# Reading a helical binder against a TerB family protein, one replacement at a time

Target, a tellurite resistance TerB family protein from unclassified Phenylobacterium: MSSVLSLRRPIRATGRAEQPLRRTPESGRALAAACAIVAGADGWPTDDERRQMVERLRLLADSTRLDLEHVVRAFDRFLNALIEDPETAEPVCMALIARLRSDPGQARALLQACNAVAMADGGYDEAERQAVRRICRAVGVSAEEVGVADAP
Binder, the 94-residue starting minibinder: SKIEKIRKLIKRLIELIDEKAENEDDDDEEINEEMIEVAKELLKEVEESGLLDEEIEELFKELIEKIEDEDEDMFEALFEFIKEIKERVEESEQ

Backbone model:
């Protein structure tokens, strides 16, 4: 896996180099929370689906120099919390995600990273798209800009 | 009832998490102050219902410290504080 970032070609706007997600604990927690929200959107993932997402998260964290152990642990913790008590855990996850709102470049980087981890089969189903929209609204990013267009 | 009041305060804490997530300004002080007030009232009601233990007290102390320090770990501390109280309430209703 020597060139993991070069393989994903979602629909995207042209003309600008994409900004990578910053290497901070804050960004790692936001990514883990976003991935957990999407993973739980249409029903909880099977053990195989969870393992696949963790593997993709590891590849992304390695290429962006995020603290891999911290991000994977946070993802597992947030997903477990969402299964156990979604009423409490969902606002917590959304609050962590929303902290990136003040930096539009990082907000877009978050969504691009989340897509790379969570959208492995070339598309989201409707529940997943609605979850991504909620994340986009929380950070002020257009879902269309990150390749999650909705039918009108 | 005492349990109903506990649940109402938990709901208020969750609402404050949402309010804090929507606030872009540096001035979160009023939300933080209300979080602390609601958490203190919740702890008191848990105590008066006979559900308080050392674990909940330690979670409360950690939560207050993190809110006062503006530590982003405060959200996970809020989750753990609420979770443990919910578990005690559910056990008491068995």
């Amino acid at each position: 896996m020597s060139s993991v970032l070069s393989l994903r070609r979602p629909i995207r706007a042209t003309g600008r180099a994409e900004q990578p997600l910053r290497r901070t604990p804050e960004s790692g927690r936001a990514l883990a929370a976003a991935c957990a929200i999407v993973a739980g959107a249409d029903g909880w993932p099977t053990d195989d689906e969870r393992r696949q997402m963790v593997e993709r998260l590891r590849l992304l964290a390695d290429s962006t120099r995020l603290d891999l152990e911290h991000v994977v642990r946070a993802f597992d913790r947030f997903l477990n919390a969402l299964i156990e008590d979604p009423e409490t855990a969902e606002p917590v996850c959304m609050a962590l995600i929303a902290r990136l709102r003040s930096d539009p470049g990082q907000a877009r980087a978050l969504l691009q990273a989340c897509n790379a981890v969570a959208m492995a089969d070339g598309g989201y189903d409707e529940a997943e798209r609605q979850a991504v929209r909620r994340i986009c609204r929380a950070v002020g990013v257009s879902a269309e800009e990150v390749g999650v267009a909705d039918a009108p | 009832s005492k349990i109903e009041k506990i649940r109402k305060l938990i709901k208020r804490l969750i609402e404050l998490i949402d309010e804090k997530a929507e606030n872009e300004d540096d001035d979160d002080e009023e939300i933080n102050e209300e979080m602390i007030e609601v958490a203190k009232e919740l702890l008191k009601e848990v105590e008066e219902s006979g559900l308080l233990d050392e674990e909940i007290e330690e979670l409360f102390k950690e939560l207050i410290e993190k809110i006062e320090d503006e530590d982003e770990d405060m959200f996970e501390a809020l989750f753990e504080f609420i979770k443990e109280i919910k578990e005690r309430v559910e056990e008491s209703e068995q």

No protein described here has been made or tested; the structures and the binding outcomes are all computed.

The target's site is mostly helical. Small and greasy residues (Ala81, Ala89, Pro91, Val92, Ala95, Leu96) lie among charged ones: Arg29, Arg77, Arg99 and Arg101 on one side of the balance, Glu26, Glu84, Asp85 and Glu87 on the other. The binder meets it mainly with helix 1 and helix 4. Each round tests replacements on the template, the best design so far, and a replacement is carried forward only if it outperforms that template.

## p.Glu72Gln with p.Glu76Asp

Q: Both residues sit on binder helix 4. What happens when one acid becomes its neutral amide and the other loses some length?

A: The pair is predicted to impair binding, so the template stays. Binder Glu72 forms salt bridges with target Arg29 and Arg99; Gln72 keeps only packing, on Glu26 and Arg99. Asp76 holds the salt bridge to Arg77 but loses Glu76's packing on Phe78. A likely factor is that glutamine has no charge to pair with the arginines, though the two changes are not separated.

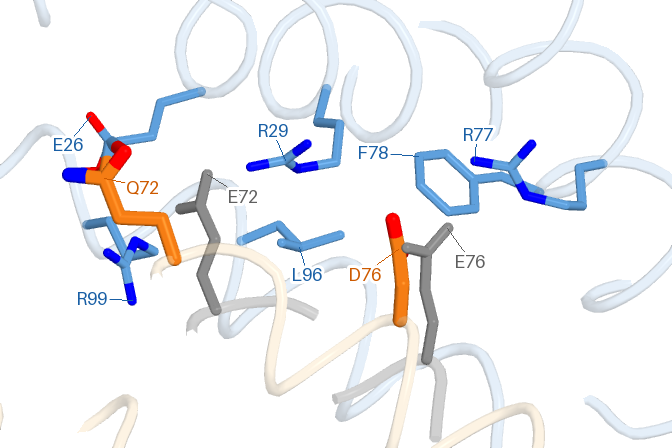
Close-up of p.Glu72Gln and p.Glu76Asp, with old side chains gray, new ones orange and target residues, including Glu26, Arg29, Arg77 and Arg99, blue. Here and below, any dashes link polar atoms that lie close in one sampled model; only those that persist from model to model count as bonds in the text.

## p.Phe75Trp with p.Glu76Gln

Q: Still on helix 4, how does a larger aromatic do beside a neutralized acid?

A: It underperforms in silico by a wide margin, and the template is unchanged. Trp75 keeps Phe75's packing on target Ala95 and Leu96 and adds Val92. Gln76, however, has no steady contact, where Glu76 pairs with Arg77 and packs on Phe78. The lost charge pairing may matter more than the added packing, but the round cannot say which replacement does the harm.

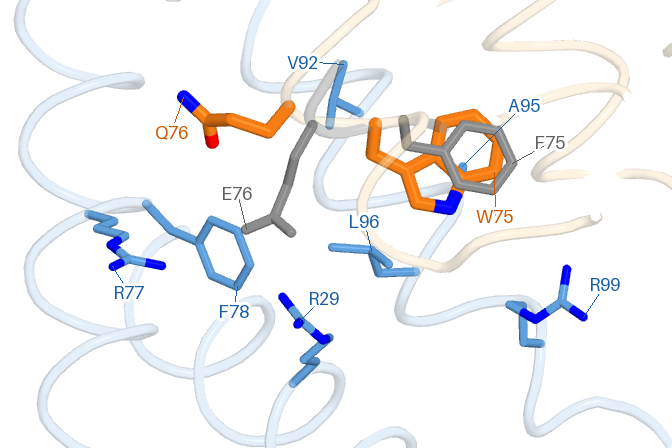
Close-up of p.Phe75Trp and p.Glu76Gln, with target residues Arg77, Phe78, Val92, Ala95 and Leu96 among those drawn.

## p.Lys83Met with p.Glu87Phe

Q: Two charged residues toward the end of helix 4 become hydrophobic. Does the interface accept them?

A: The pair is expected to reduce affinity greatly, and neither change is kept. In the template, Lys83 forms a salt bridge with target Glu84, while Glu87 sits near that same residue with a like charge. The model gives no reliable placement for the variant, so its contacts cannot be read. One plausible cost is that methionine cannot pair with Glu84.

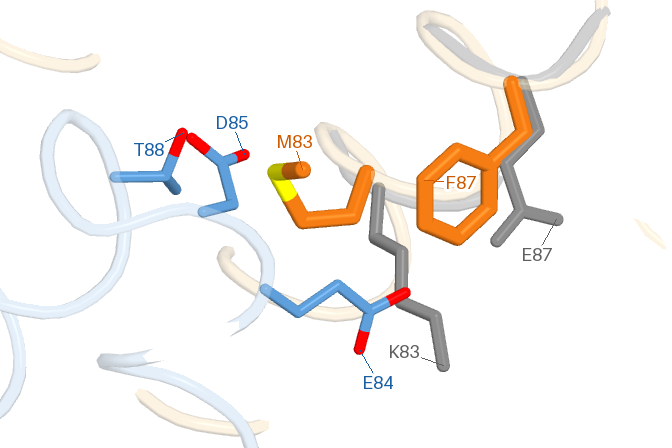
Close-up of p.Lys83Met and p.Glu87Phe, the variant laid onto the earlier design's pose, with target Glu84, Asp85 and Thr88.

## p.Asp18Phe with p.Glu72Tyr

Q: One aromatic goes onto helix 1 and another onto helix 4, each replacing an acid. What follows?

A: Binding is predicted to be strongly impaired, and the template holds. Asp18 packs on target Pro91, and Glu72 bridges Arg29 and Arg99 despite lying near the like-charged Glu26. The variant's pose is too uncertain to show what replaces these contacts. Tyr72 cannot supply the negative charge that pairs with the arginines, which may contribute; Phe18's share is unknown.

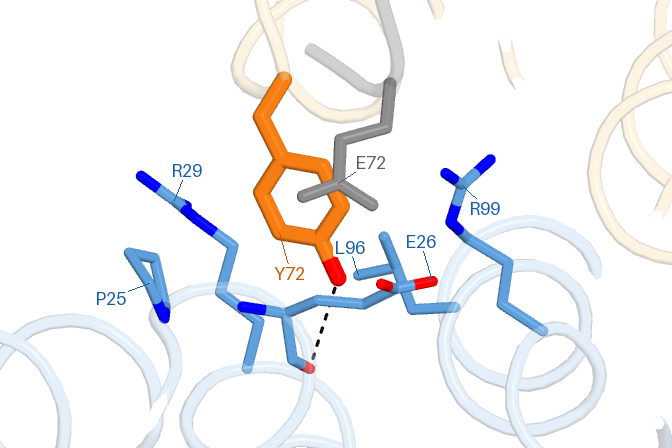
Close-up of p.Glu72Tyr, with target residues Pro25, Glu26, Arg29, Leu96 and Arg99.

## p.Phe79Trp with p.Ile82Val

Q: Neighboring positions on helix 4 change size in opposite directions, one up and one down. How does the pair fare?

A: It underperforms the template by a wide margin in silico and is dropped. Phe79 packs on target Ala81, Thr88 and Ala89, and Ile82 on Thr88. No dependable pose shows where Trp79 and Val82 end up. Tryptophan may simply be too large for the space phenylalanine fills, but the smaller valine could also play a part.

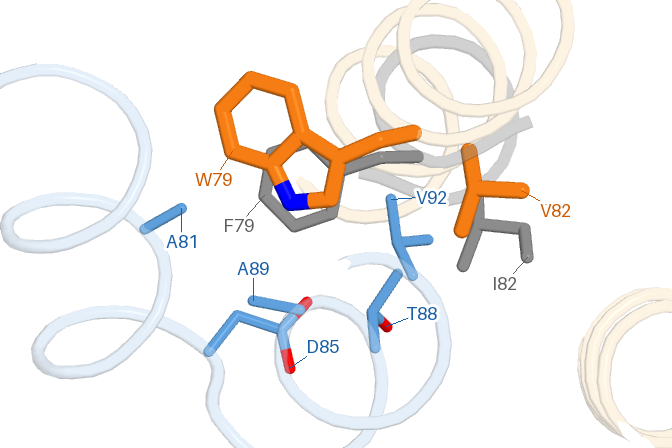
Close-up of p.Phe79Trp and p.Ile82Val, with target residues Ala81, Asp85, Thr88, Ala89 and Val92.

## p.Ile17Glu with p.Glu22Ala

Q: On helix 1, a greasy residue becomes acidic and an acidic one becomes small. What does the model make of the exchange?

A: It is expected to reduce affinity by a large margin, leaving the template in place. Ile17 packs on target Pro91 and Val92, whereas Glu22 has only a marginal contact with Arg101. The variant's placement is unreliable. A charged side chain is a poor match for the nonpolar surface at Pro91 and Val92, which probably makes Glu17 costly.

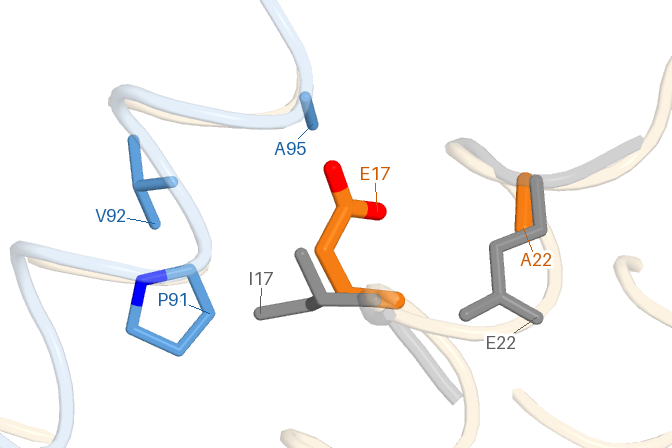
Close-up of p.Ile17Glu and p.Glu22Ala, the variant laid onto the earlier design's pose, with target Pro91, Val92 and Ala95.

## p.Ile17Leu

Q: What if position 17 stays hydrophobic and only the branching of the side chain changes?

A: This single replacement is predicted to impair binding, though not as drastically as the Glu17 pair, and Ile17 remains. Leu17 still packs on target Pro91 and Val92, and even reaches Ala95. The contacts therefore do not explain the result; more neighbors do not guarantee a better prediction.

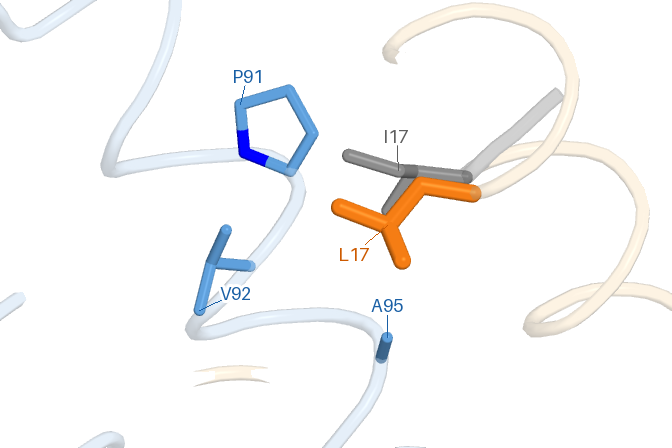
Close-up of p.Ile17Leu, with target residues Pro91, Val92 and Ala95.

## p.Lys86His

Q: Near the end of helix 4, can histidine stand in for lysine?

A: It underperforms by a wide margin in silico, and Lys86 stays. Lysine forms salt bridges with target Asp85 and Glu87 and a hydrogen bond to Thr88. Histidine's contacts cannot be read, because its pose is not trustworthy. Since histidine is shorter and mostly uncharged at neutral pH, it is likely a weaker partner for two acids.

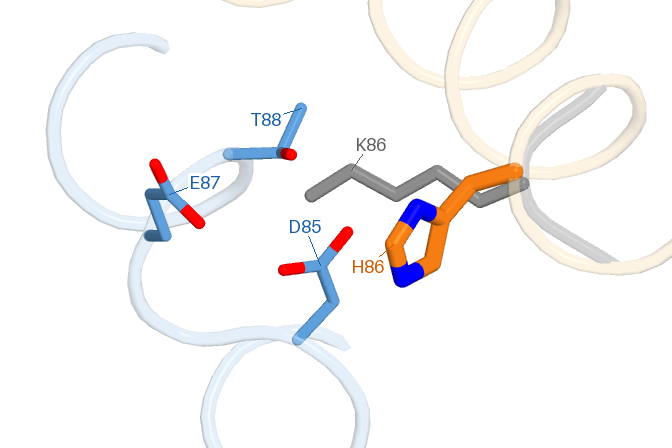
Close-up of p.Lys86His, the variant laid onto the earlier design's pose, with target Asp85, Glu87 and Thr88.

## p.Asp18Lys with p.Asp28Leu

Q: One aspartate on helix 1 becomes lysine, and another on helix 2 becomes leucine. Where does this lead?

A: The pair outperforms the template in silico, so Lys18 and Leu28 are carried forward together. Lys18 packs on target Pro91, just as Asp18 does, and position 28 has no steady target contact before or after. The contacts leave the gain unexplained, and nothing here divides the credit.

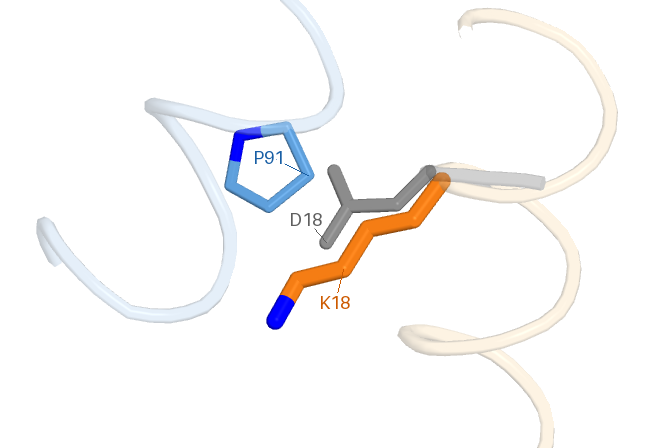
Close-up of p.Asp18Lys, with target residue Pro91.

## p.Glu24Tyr with p.Ile82Leu

Q: The new template receives a loop tyrosine and a reshaped aliphatic on helix 4. Is that a fair trade?

A: Affinity is expected to drop sharply, and the template stands. Glu24 packs on target Arg101 and forms a salt bridge with it; Tyr24 keeps the packing and its side chain hydrogen-bonds to Arg101's backbone. Leu82 still packs on Thr88. Elsewhere, Phe75 gains Val92, but Glu72 loses packing on Arg99 and Glu76 its salt bridge with Arg77. Weakened charge pairing is a reasonable suspect.

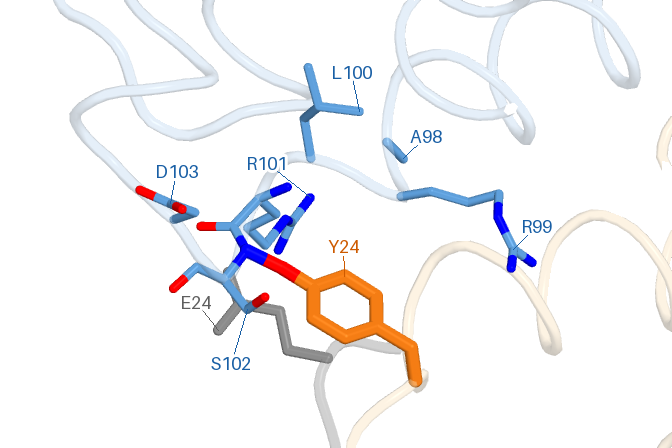
Close-up of p.Glu24Tyr, the old binder laid onto the new pose, with target residues from Ala98 to Asp103.

## p.Phe79Asn with p.Lys83Phe

Q: On helix 4, an aromatic gives way to a small polar residue while a nearby lysine becomes aromatic. Can the two compensate?

A: The model says no: binding is predicted to be heavily impaired, and both originals stay. Phe79's packing on target Ala81, Thr88 and Ala89 and Lys83's salt bridge with Glu84 are the contacts at stake, and the variant has no reliable pose to show substitutes. Asparagine is smaller and more polar, so it probably cannot fill phenylalanine's role.

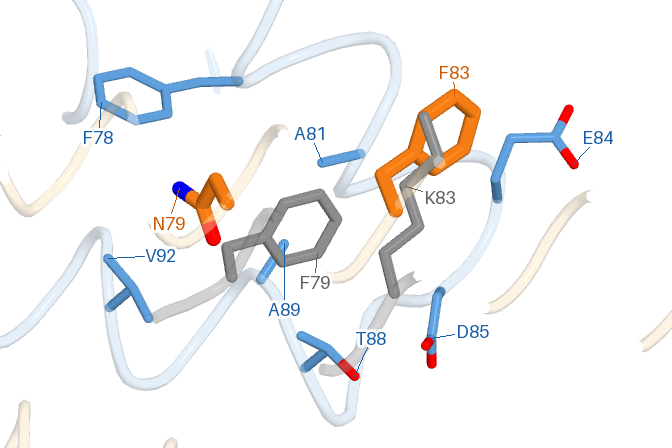
Close-up of p.Phe79Asn and p.Lys83Phe, with target residues Ala81, Glu84, Thr88 and Ala89 among those drawn.

## p.Phe79Arg

Q: Could a long, charged side chain cover the same ground as Phe79?

A: It underperforms by a wide margin in silico, and here a lone replacement is responsible. Arg79 packs on target Ala81 and Thr88, as Phe79 does, but exchanges Ala89 for Val92. The number of neighbors is unchanged; the likelier problem is a positive charge set against a largely nonpolar patch.

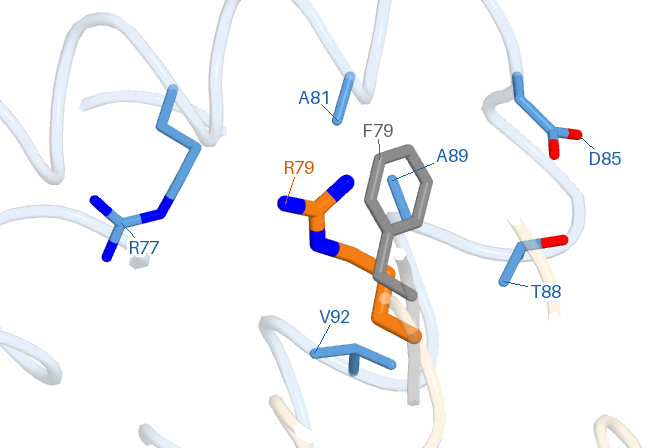
Close-up of p.Phe79Arg, with target residues Arg77, Ala81, Asp85, Thr88, Ala89 and Val92.

## p.Ala21Met

Q: Helix 1 places a small alanine at position 21. What does a longer hydrophobic residue do there?

A: It is expected to reduce affinity greatly, so Ala21 remains. Alanine packs on target Ala95; the pose with methionine is too uncertain to interpret. As both side chains are hydrophobic, size is the plausible obstacle: there may be no room for the extra length.

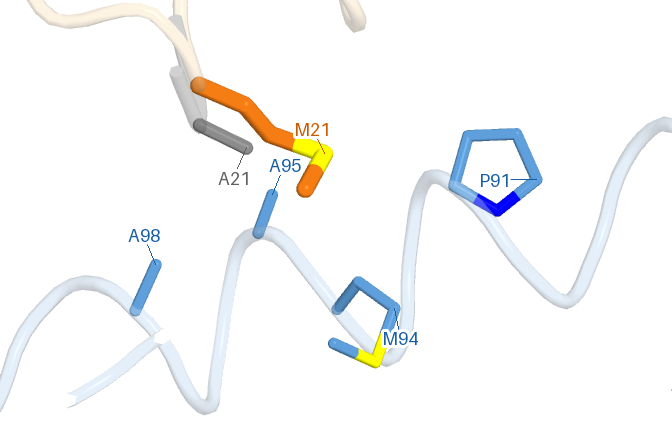
Close-up of p.Ala21Met, with target residues Pro91, Met94, Ala95 and Ala98.

## p.Phe79Tyr

Q: What if position 79 keeps its ring and gains only a hydroxyl?

A: The replacement is predicted to improve binding, and Tyr79 joins the template. It packs on the same target residues as Phe79: Ala81, Thr88 and Ala89. Elsewhere, Glu72 gains packing on Arg29. Keeping an aromatic of similar size probably preserves the fit, but the contacts do not show why the hydroxyl helps.

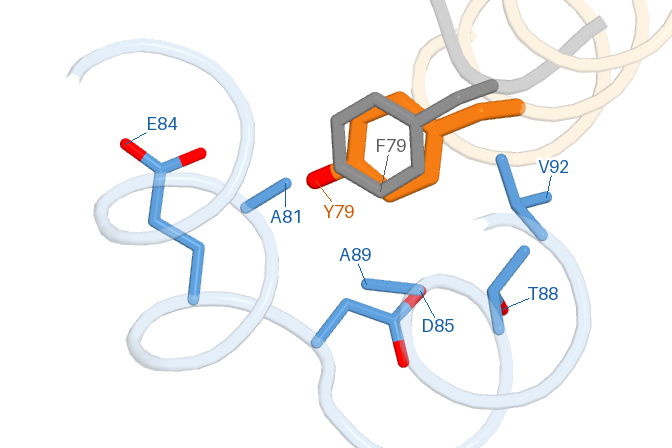
Close-up of p.Phe79Tyr, with target residues Ala81, Glu84, Asp85, Thr88, Ala89 and Val92.

## p.Lys18Arg with p.Tyr79Trp

Q: Position 18 swaps one positive residue for another, while position 79 takes a larger aromatic. Does the template gain?

A: No; the pair underperforms it by a wide margin in silico. Arg18 keeps the packing on target Pro91. Trp79 keeps Ala81 but trades Thr88 and Ala89 for Arg77, Phe78 and Val92. Tryptophan's bulk may force this shift, although arginine's contribution is not isolated.

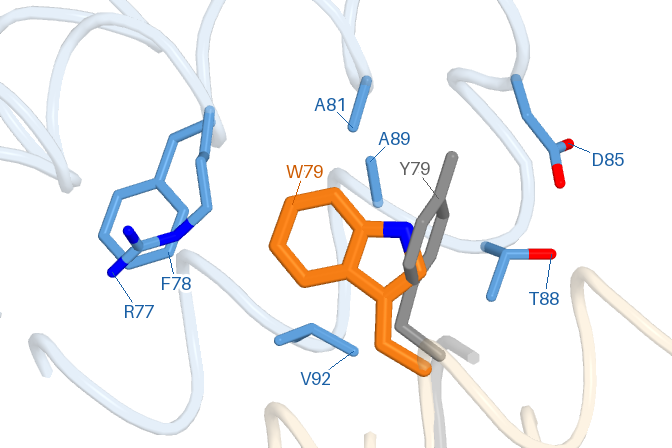
Close-up of p.Tyr79Trp, with target residues Arg77, Phe78, Ala81, Thr88, Ala89 and Val92 among those drawn.

## p.Glu72Ser with p.Asp73Leu

Q: Two adjacent acids on helix 4 give way to a small polar residue and a greasy one. What becomes of their arginine partners?

A: The pair outperforms the template in silico, and both replacements are carried forward. Glu72's salt bridges with target Arg29 and Arg99 disappear, but Ser72 hydrogen-bonds to Glu26 and Arg29, its backbone also bonds to Arg29, and it packs on Glu26 and Arg99. Leu73 replaces a salt bridge to Arg29 with packing. Nearby, Glu70's backbone hydrogen-bonds to Arg99, and Phe75 packs on it. The new hydrogen bonds may offset the lost charge pairs; the two replacements' shares remain unknown.

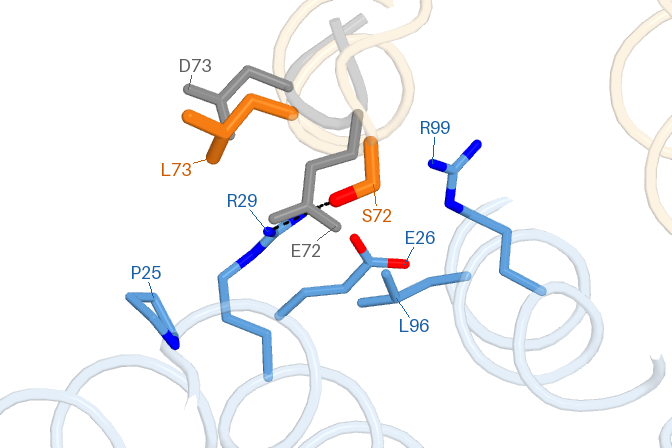
Close-up of p.Glu72Ser and p.Asp73Leu, with target residues Pro25, Glu26, Arg29, Leu96 and Arg99.

## p.Glu76Asp with p.Tyr79Phe

Q: Here an acid is shortened and position 79 returns to phenylalanine. How much does this template depend on them?

A: Heavily, it seems: the pair is expected to reduce affinity by a large margin and is not kept. Glu76 bridges target Arg29 and Arg77 and packs on Phe78; Asp76 retains only Arg29. Phe79 packs on the same four residues as Tyr79: Ala81, Thr88, Ala89 and Val92. Ser72 also loses its hydrogen bonds to Arg29. Aspartate's shorter reach is a likely contributor, but not a proven sole cause.

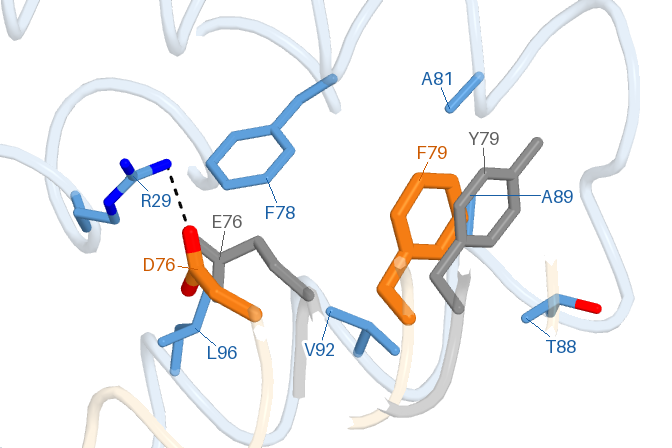
Close-up of p.Glu76Asp and p.Tyr79Phe, with target residues Arg29, Phe78, Ala81, Thr88, Ala89 and Val92 among those drawn.

## The resulting design

The best design carries Lys18, Leu28, Ser72, Leu73 and Tyr79, and it outperforms the start by a wide margin in silico.

Best design: SKIEKIRKLIKRLIELIKEKAENEDDDLEEINEEMIEVAKELLKEVEESGLLDEEIEELFKELIEKIEDEDSLMFEALYEFIKEIKERVEESEQ

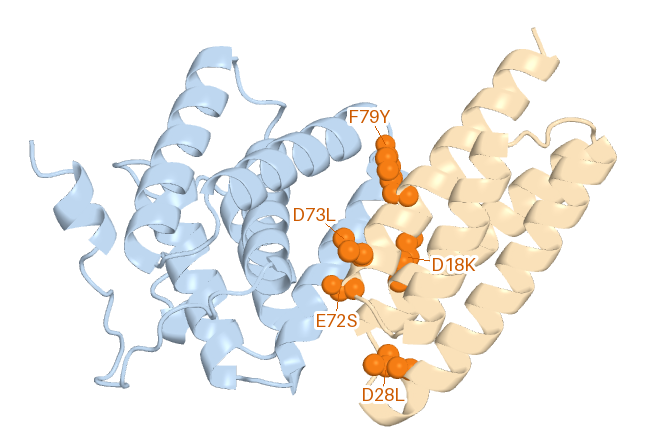
The whole final complex, target pale blue and binder pale orange, with side chains that differ from the start as orange spheres.

## What this target wants from a binder

The predictions favor a medium-sized aromatic at binder position 79, against target Ala81, Thr88, Ala89 and Val92. Tyrosine does better than phenylalanine when tested alone, arginine does far worse, and asparagine and tryptophan appear only in losing pairs.

On helix 1, they favor isoleucine at 17, facing Pro91 and Val92, over leucine and, in a pair, glutamate. Position 21 should stay small beside Ala95. Lysine at 18 is supported only together with Leu28.

Charge matters at the edges. Lysine at 86 suits Asp85 and Thr88, and histidine is a poor substitute. Glutamate at 76 suits Arg29 and Arg77; every pair that shortens or neutralizes it loses, though never in isolation. Lys83 opposite Glu84 and Glu24 opposite Arg101 also look worth keeping, with the same caution.

Near Arg29 and Arg99, Ser72 with Leu73 is favored as a pair, while glutamine and tyrosine at 72 fall in losing pairs. A salt bridge there seems replaceable when hydrogen bonds and packing take over.

What to avoid, then, is excess bulk at 21, charge at 79 and, more tentatively, charge at 17. Nor is a longer list of contacts a safe guide: Leu17 gains a neighbor and still does worse.